Client: The target is a bacterial YdhG-like domain-containing protein: MWKCPKCGREFKNTEQDHFCGKPNSIDEYIAAQSESVRPLLQSIRETIHAAAPEATEKISWQMPTFWQDENLIHFAAFKKHIGIYPGGEATAEFAERLAGYRTSKGAIQLPLGKPIDDELIADIVAWRIRRKAKGSEIT

The starting binder is this nanobody: QLQLVESGGGLVQAGGSLRLSCTASGSSDAYGWFRQGPGKEREFVAYIFISFDLTYYADSVKGRFTISRDNAKNTLYLQMNSLKSEDTAVYYCAAEVYTGGRFSDVWGKGTRVTVSS

Predicted starting complex, target first:
């Protein structure tokens, strides 16, 4: 087992070729953000974790990600908003509750100047989990 | 297991366009393009999460590059427009895989793009 001295990621082979970038965890991602954004990101992280207690945290291509059998939801900080990425089925299902947000296929923009709707995030995550479980039973 | 083969690199004049292809021998939900310029570290260019219809770009390429996928051909593309000399690099296709409870990267061998002024 080799740990890259530059980025801290672990690999089987010494000096394994890889994308040597940060962050390697949601903790590292949040710590790298501005002080004003960190509590918002931590609140979103905790909300997702509470709704998906069996999900694993990871970084997928430098983006905070929760994973449970597949990628469940991503989020990221931008200059003027936080992006939430529950996927196109979720944004379509929740379209009525998302009417006040800027959205695109699979993406929701949460303005930094507005309170975070924790219940909406939790409901979307719970719906993603139920949708996945129902799909597995059918197939 | 999963193998990635890039193609489409070459020499192009500044302001020109080029399309890179990456054919995958298996599947992943997360694909990306990275590049390494002369004397530089490998850097992020663009990525796509298939099931989320999510694309994301480095600031240096936003508005000029487009990542896309042909699911039927299991092929990832990078359309590069308005090319600049600083886009000169070896471009790598990559995928994230989950095997044995662990996430890991799979990389292609790269394809060289040279932008002449």
């Amino acid at each position: 087992m080799w740990k890259c001295p530059k980025c801290g990621r672990e690999f089987k082979n010494t000096e394994q070729d890889h994308f040597c970038g940060k962050p390697n965890s949601i903790d590292e991602y949040i710590a790298a953000q501005s002080e004003s954004v960190r509590p918002l990101l931590q609140s979103i992280r905790e909300t997702i974790h509470a709704a998906a207690p069996e999900a694993t945290e990871k970084i997928s291509w430098q983006m905070p990600t929760f994973w449970q059998d597949e990628n469940l939801i991503h989020f990221a900080a931008f200059k003027k908003h936080i992006g939430i990425y529950p996927g196109g089925e979720a944004t379509a299902e929740f379209a009525e509750r998302l009417a006040g947000y800027r959205t695109s296929k699979g993406a929701i923009q949460l303005p930094l100047g507005k309170p975070i709707d924790d219940e909406l995030i939790a409901d979307i995550v719970a719906w993603r989990i139920r949708r996945k479980a129902k799909g597995s039973e059918i197939t | 297991q999963l193998q990635l083969v890039e193609s489409g690199g070459g020499l192009v004049q500044a302001g020109g366009s080029l399309r890179l292809s990456c054919t995958a021998s298996g599947s992943s939900d997360a694909y990306g393009w990275f590049r390494q310029g002369p004397g530089k570290e490998r850097e992020f260019v663009a990525y796509i999460f298939i099931s989320f219809d999510l694309t994301y770009y480095a600031d240096s390429v936003k508005g000029r590059f487009t990542i896309s996928r042909d699911n039927a051909k299991n092929t990832l593309y990078l359309q590069m427009n308005s090319l600049k000399s600083e886009d000169t690099a070896v471009y790598y296709c990559a995928a994230e895989v989950y095997t044995g409870g662990r996430f890991s990267d799979v990389w292609g061998k790269g394809t060289r793009v040279t932008v002449s002024s």

What is the site like?

Consultant: It spans mostly strands and loops. The target offers aromatic and hydrophobic side chains such as Phe19, Trp61, Met63 and Tyr85, among polar ones such as Lys58, Ser60 and Asn71. Residues are numbered sequentially along each chain, not by an antibody scheme. All structures and binding effects here are computed, and none is measured.

Client: The first step is F52V, in CDR2. What happens?

Consultant: It is predicted to improve binding. The starting nanobody has no reliable placement on the target, whereas this variant settles with Val52 against the target's His74, Pro86 and Gly87. A compact hydrophobic side chain may fit where a phenyl ring is too large. The swap is kept, and each step builds on, and is compared with, the best design so far.

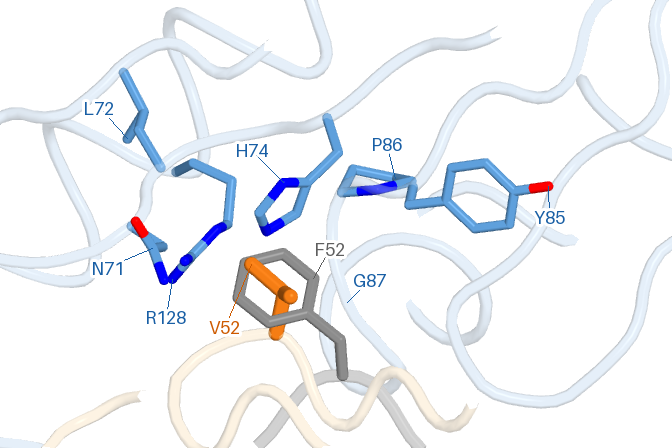
F52V near target His74, Pro86 and Gly87, with the old side chain gray, the new one orange and target residues blue. The close-ups each come from a single predicted structure, whose polar contacts are dashed; the description keeps to bonds found in a majority of the models.

Client: What about E96L, in CDR3?

Consultant: The calculation strongly disfavors it. Glu96 forms salt bridges with target Arg9 and Lys58, hydrogen-bonds to Ser60 and rests against Trp61. Leucine can supply neither the charge nor the hydrogen bond, which may be why no convincing complex emerges. Glu96 stays.

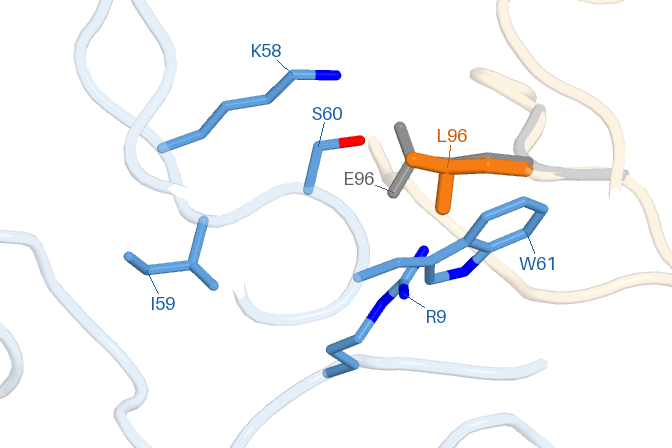
E96L superimposed on the earlier design's pose, near target Arg9, Lys58, Ser60 and Trp61.

Client: And E96V/R102K, both in CDR3?

Consultant: That pair is predicted to impair binding severely, and is dropped. Valine removes the same polar partner, while lysine keeps the charge but alters the reach of Arg102, which pairs with target Glu10. The variant cannot be placed reliably. The previous step makes losing Glu96 the likelier cause, though neither swap is isolated.

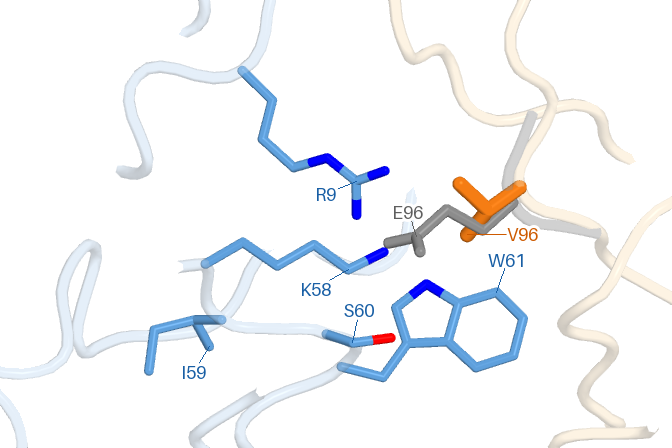
E96V overlaid on the earlier design's pose, beside target Arg9, Lys58 and Ser60.

Client: How does A94L/Y98W/S104T/D105Y, along CDR3, fare?

Consultant: It is predicted to weaken binding, so none of it is kept. Leu94 still meets target Trp61, and Trp98 adds target Thr56 to its contact with Trp67, but Thr104 loses target Phe11. Asp105 has a salt bridge to target Arg9 and hydrogen bonds to Gln16, Phe19 and Trp61; Tyr105 merely lies against the latter two. The binder's Glu96 also slips off Trp61. The added bulk may not repay the lost polar contacts.

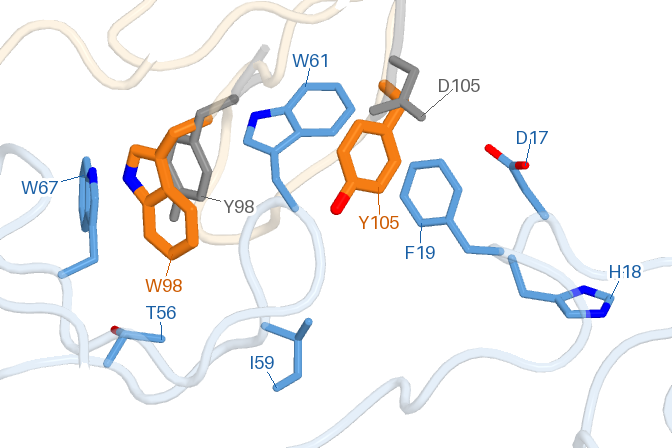
D105Y and Y98W with target Phe19, Thr56, Trp61 and Trp67.

Client: What does G32E/Y47N do, in the strands next to CDR1 and CDR2?

Consultant: It is heavily disfavored by the calculation. Tyr47 lies against target Trp61 and Met63, and Gly32 just grazes Trp61. With the swaps, no dependable binding arrangement remains. Adding a charge and removing a ring probably suits this hydrophobic patch poorly, and both original residues stay.

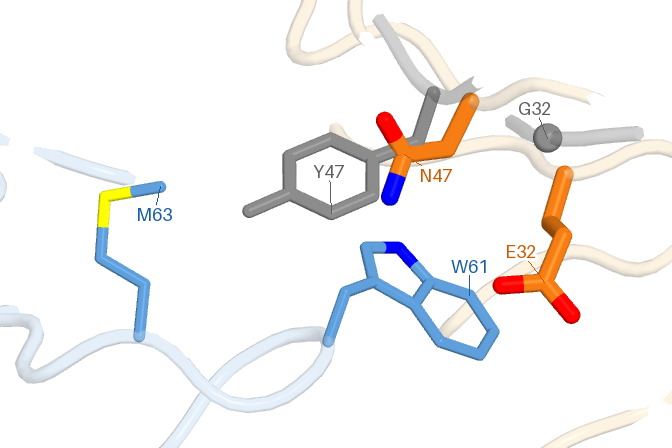
Y47N and G32E beside target Trp61 and Met63.

Client: And D29G, in CDR1?

Consultant: Predicted binding is essentially unchanged. Asp29 hydrogen-bonds to both the backbone and side chain of target Asn71, which glycine hardly reaches. Those bonds apparently bring little net gain, perhaps because water serves as well. The swap is not adopted.

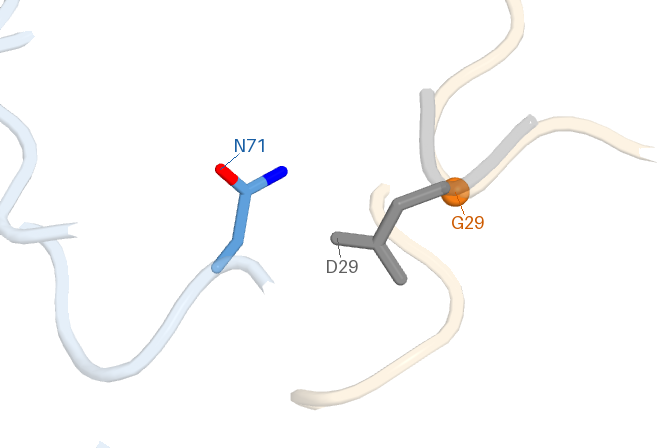
D29G next to target Asn71.

Client: What comes of A30D/S104G, in CDR1 and CDR3?

Consultant: This step is predicted to strengthen binding. Ala30 simply touches target Trp61; Asp30 keeps that contact and adds a salt bridge to Lys58 and hydrogen bonds to Ser60 and Asn71. Gly104 gives up target Phe11. Nearby, the binder's Tyr31 backbone and Tyr47 gain hydrogen bonds to target Trp61 and Gln62, respectively, while its Asp29, Ser51 and Glu96 lose some hydrogen bonding. Asp30's polar network is a plausible explanation, but the swaps arrive together, and both carry forward.

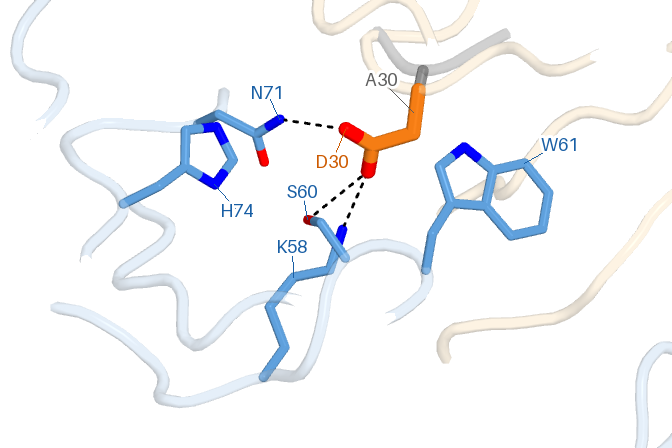
A30D among target Lys58, Ser60, Trp61 and Asn71.

Client: Next is D29H/S51Y/V52L/L54Y, mostly in CDR2.

Consultant: Binding is predicted to weaken sharply, and the set is discarded. In the best design so far, Asp29 and Ser51 sit by target Glu70, Val52 by target His74, Pro86 and Gly87, and Leu54 on target Met63 and Tyr85. Every replacement is larger, so crowding is plausible, but there is no trustworthy complex to show where.

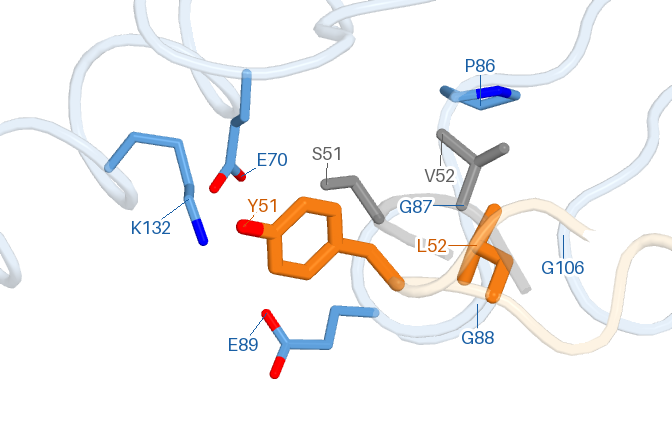
V52L and S51Y laid over the earlier design's pose, near target Glu70, Pro86 and Gly87.

Client: What about G32Y/F49Y?

Consultant: The calculation disfavors it by a wide margin. Phe49, in CDR2, nestles among target Ser60, Trp61, Met63 and His74, with the binder's Gly32 at the edge of that tryptophan. The variant finds no reliable placement. There may be no room for a new ring at 32, a hydroxyl at 49, or both, and neither is kept.

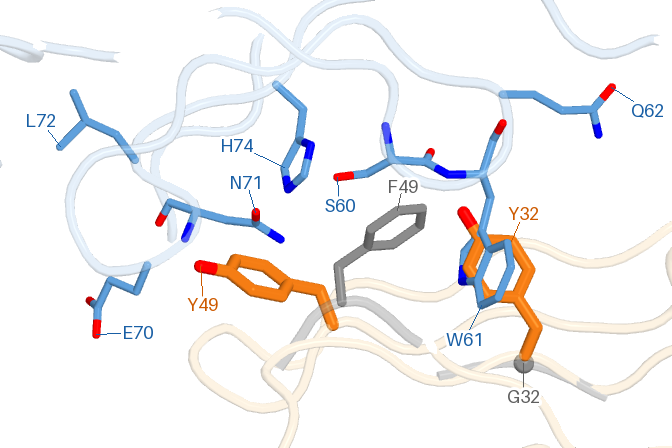
F49Y and G32Y superimposed on the earlier design's pose, near target Ser60, Trp61 and His74.

Client: And Y31H alone, in CDR1?

Consultant: It is predicted to impair binding, so Tyr31 stays. Either residue hydrogen-bonds to target Trp61 through its backbone. Elsewhere, the binder's Tyr56 loses target Met63 and Asp105 gains a bond to the backbone of target Phe19. These contacts do not clearly explain the result.

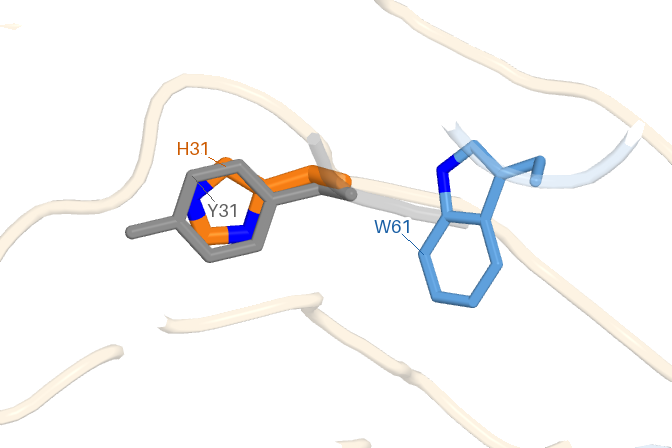
Y31H beside target Trp61.

Client: How does D105P do, in CDR3?

Consultant: It is favored by the calculation and carried forward. By now Asp105 holds only its salt bridge to target Arg9, and proline trades that for packing against the target's Asp17, His18 and Phe19. The backbone of binder Thr99 also gains a hydrogen bond to target Gln16. There are costs: binder Arg102 approaches the like-charged Arg9, and binder Arg42, Tyr47 and Leu54 lose contacts with target Asp17, Gln62 and Met63, respectively. Proline's compact ring may fit this target loop, and stiffen CDR3, enough to outweigh them.

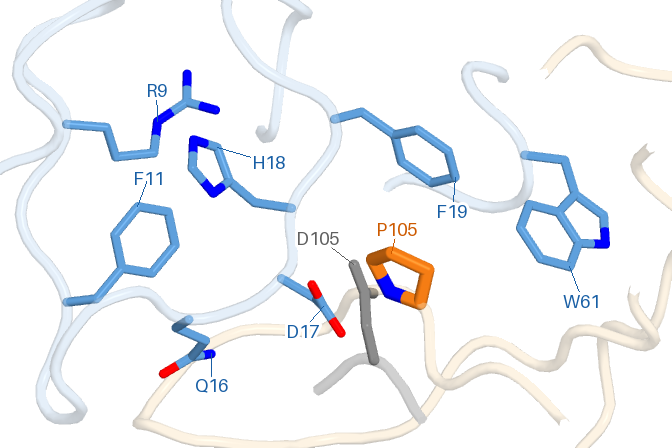
D105P with target Arg9, Asp17, His18 and Phe19.

Client: What about L54F, in CDR2?

Consultant: The calculation shows no real preference. Both side chains lean on target Tyr85, and phenylalanine also reaches Ala107. The position seems to tolerate a larger hydrophobic group without profiting from it, so Leu54 remains.

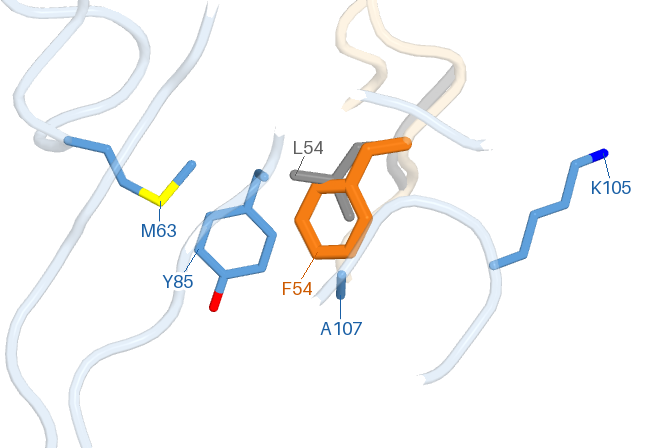
L54F near target Tyr85 and Ala107.

Client: And S51G/T99L, in CDR2 and CDR3?

Consultant: Together they are predicted to improve binding, and both are kept. Ser51 presses on target Glu70 and Asn71, whereas Gly51 only brushes them and Arg128. The backbones of binder Asp29 and Ile50 now hydrogen-bond to Asn71, and Asp29 exchanges its former contacts for packing on target Trp67. Leu99 retains the backbone bond to target Gln16. Glycine may let the main chain settle around Asn71, although its share is not isolated.

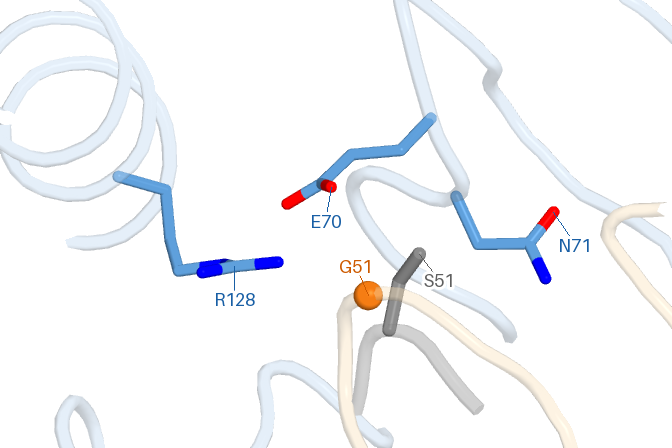
S51G near target Glu70, Asn71 and Arg128.

Client: What does R102G do, in CDR3?

Consultant: It leaves predicted binding about level. Arg102 lies against target Arg9 and Phe11 and hydrogen-bonds to Asn24 and the Glu10 backbone. Glycine loses these contacts but removes the positive charge beside Arg9, so the effects may cancel. A backbone bond to target Asn24 also passes from binder Phe103 to Gly101. The best design so far is unchanged.

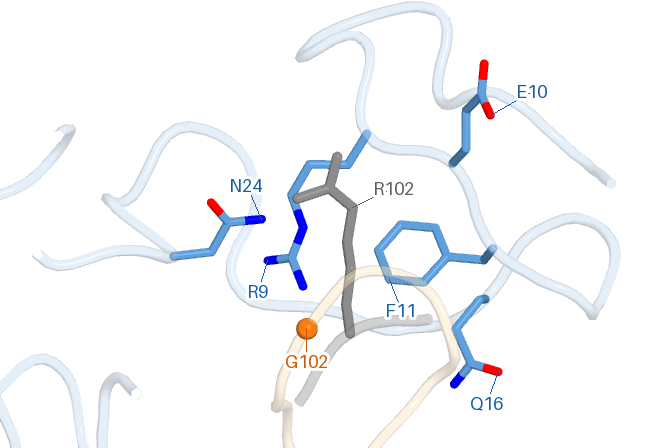
R102G with target Arg9, Glu10, Phe11 and Asn24.

Client: How about Y31M/G32D/Y47L/A94G?

Consultant: It is predicted to impair binding greatly, and is rejected. All four binder positions border target Trp61: Tyr31 through its backbone, Gly32 lightly, and Tyr47 and Ala94 by packing. No credible complex survives. Thinning the hydrophobic surround while adding a charge probably spoils the tryptophan's seat.

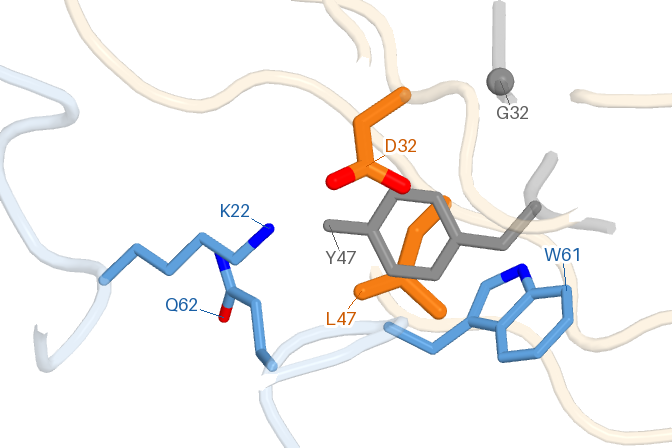
Y47L and G32D near target Lys22, Trp61 and Gln62.

Client: And V52L by itself?

Consultant: The calculation disfavors it. Leucine keeps target His74 and Gly87, but loses Pro86 and extends toward Asn71 and Leu72. Since phenylalanine also fares worse here, this spot seems to suit a short, branched side chain. Val52 stays.

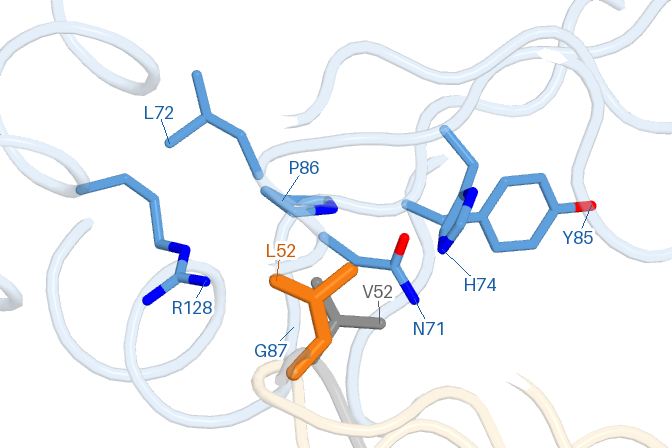
V52L among target Asn71, Leu72, His74, Pro86 and Gly87.

Client: What happens with I50V/Y56W/L99T/R102G?

Consultant: That combination is predicted to strengthen binding and is adopted. Just past CDR2, Tyr56 scarcely reaches target Phe78, while Trp56 lies against both Phe78 and Tyr85. Val50 preserves the backbone bond to target Asn71, and the restored Thr99 rests on target Gln16 in place of a backbone bond. Gly102 again sheds arginine's contacts and its charge beside target Arg9, with Gly101 taking over Phe103's bond to target Asn24. Because R102G alone is neutral, the broader ring at 56 is an appealing explanation, but an unproven one.

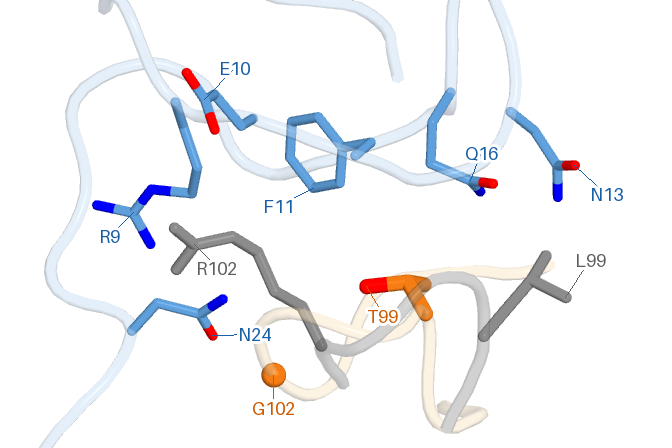
R102G and L99T near target Arg9, Phe11, Gln16 and Asn24.

Client: Which design comes out best overall?

Consultant: The one carrying A30D/I50V/S51G/F52V/Y56W/R102G/S104G/D105P. The calculation favors it greatly over the start and models its interface with confidence. Its sequence is: QLQLVESGGGLVQAGGSLRLSCTASGSSDDYGWFRQGPGKEREFVAYIFVGVDLTWYADSVKGRFTISRDNAKNTLYLQMNSLKSEDTAVYYCAAEVYTGGGFGPVWGKGTRVTVSS

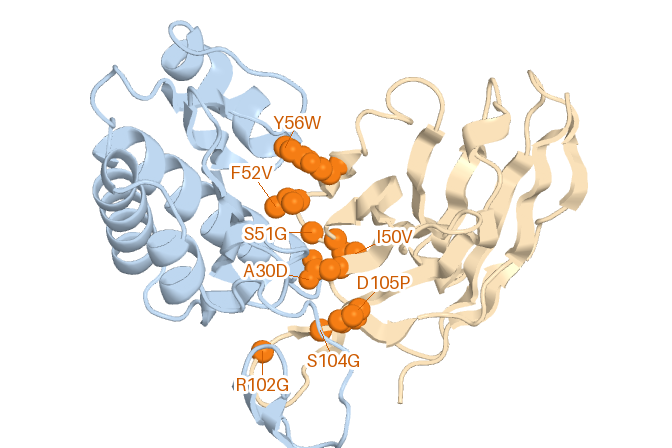
The whole final complex, with the target pale blue, the binder pale orange and side chains that differ from the start as orange spheres.

Client: So what does this target want from a binder?

Consultant: The predictions favor a snug, largely hydrophobic seat for target Trp61, built from binder Phe34, Tyr47, Phe49 and Ala94, with glycine at 32. Beside it they favor acidic side chains: Asp30 for target Lys58, Ser60 and Asn71, and Glu96, which ends up bonded to the Trp61 backbone.

Around that core, they favor a small branched residue at 52 against target His74, Pro86 and Gly87, hydrophobic residues at 54 and 56 over target Tyr85 and Phe78, and proline at 105 against target Asp17 to Phe19. The binder's backbone supplies hydrogen bonds to target Asn24, Trp61 and Asn71, and glycines at 51, 102 and 104 belong to favored combinations.

They disfavor hydrophobic replacements for Glu96, leucine or phenylalanine at 52, and histidine in place of Tyr31. They also argue against combinations that put charge or bulk at 32 while altering the tryptophan's seat, or that enlarge several CDR2 residues at once.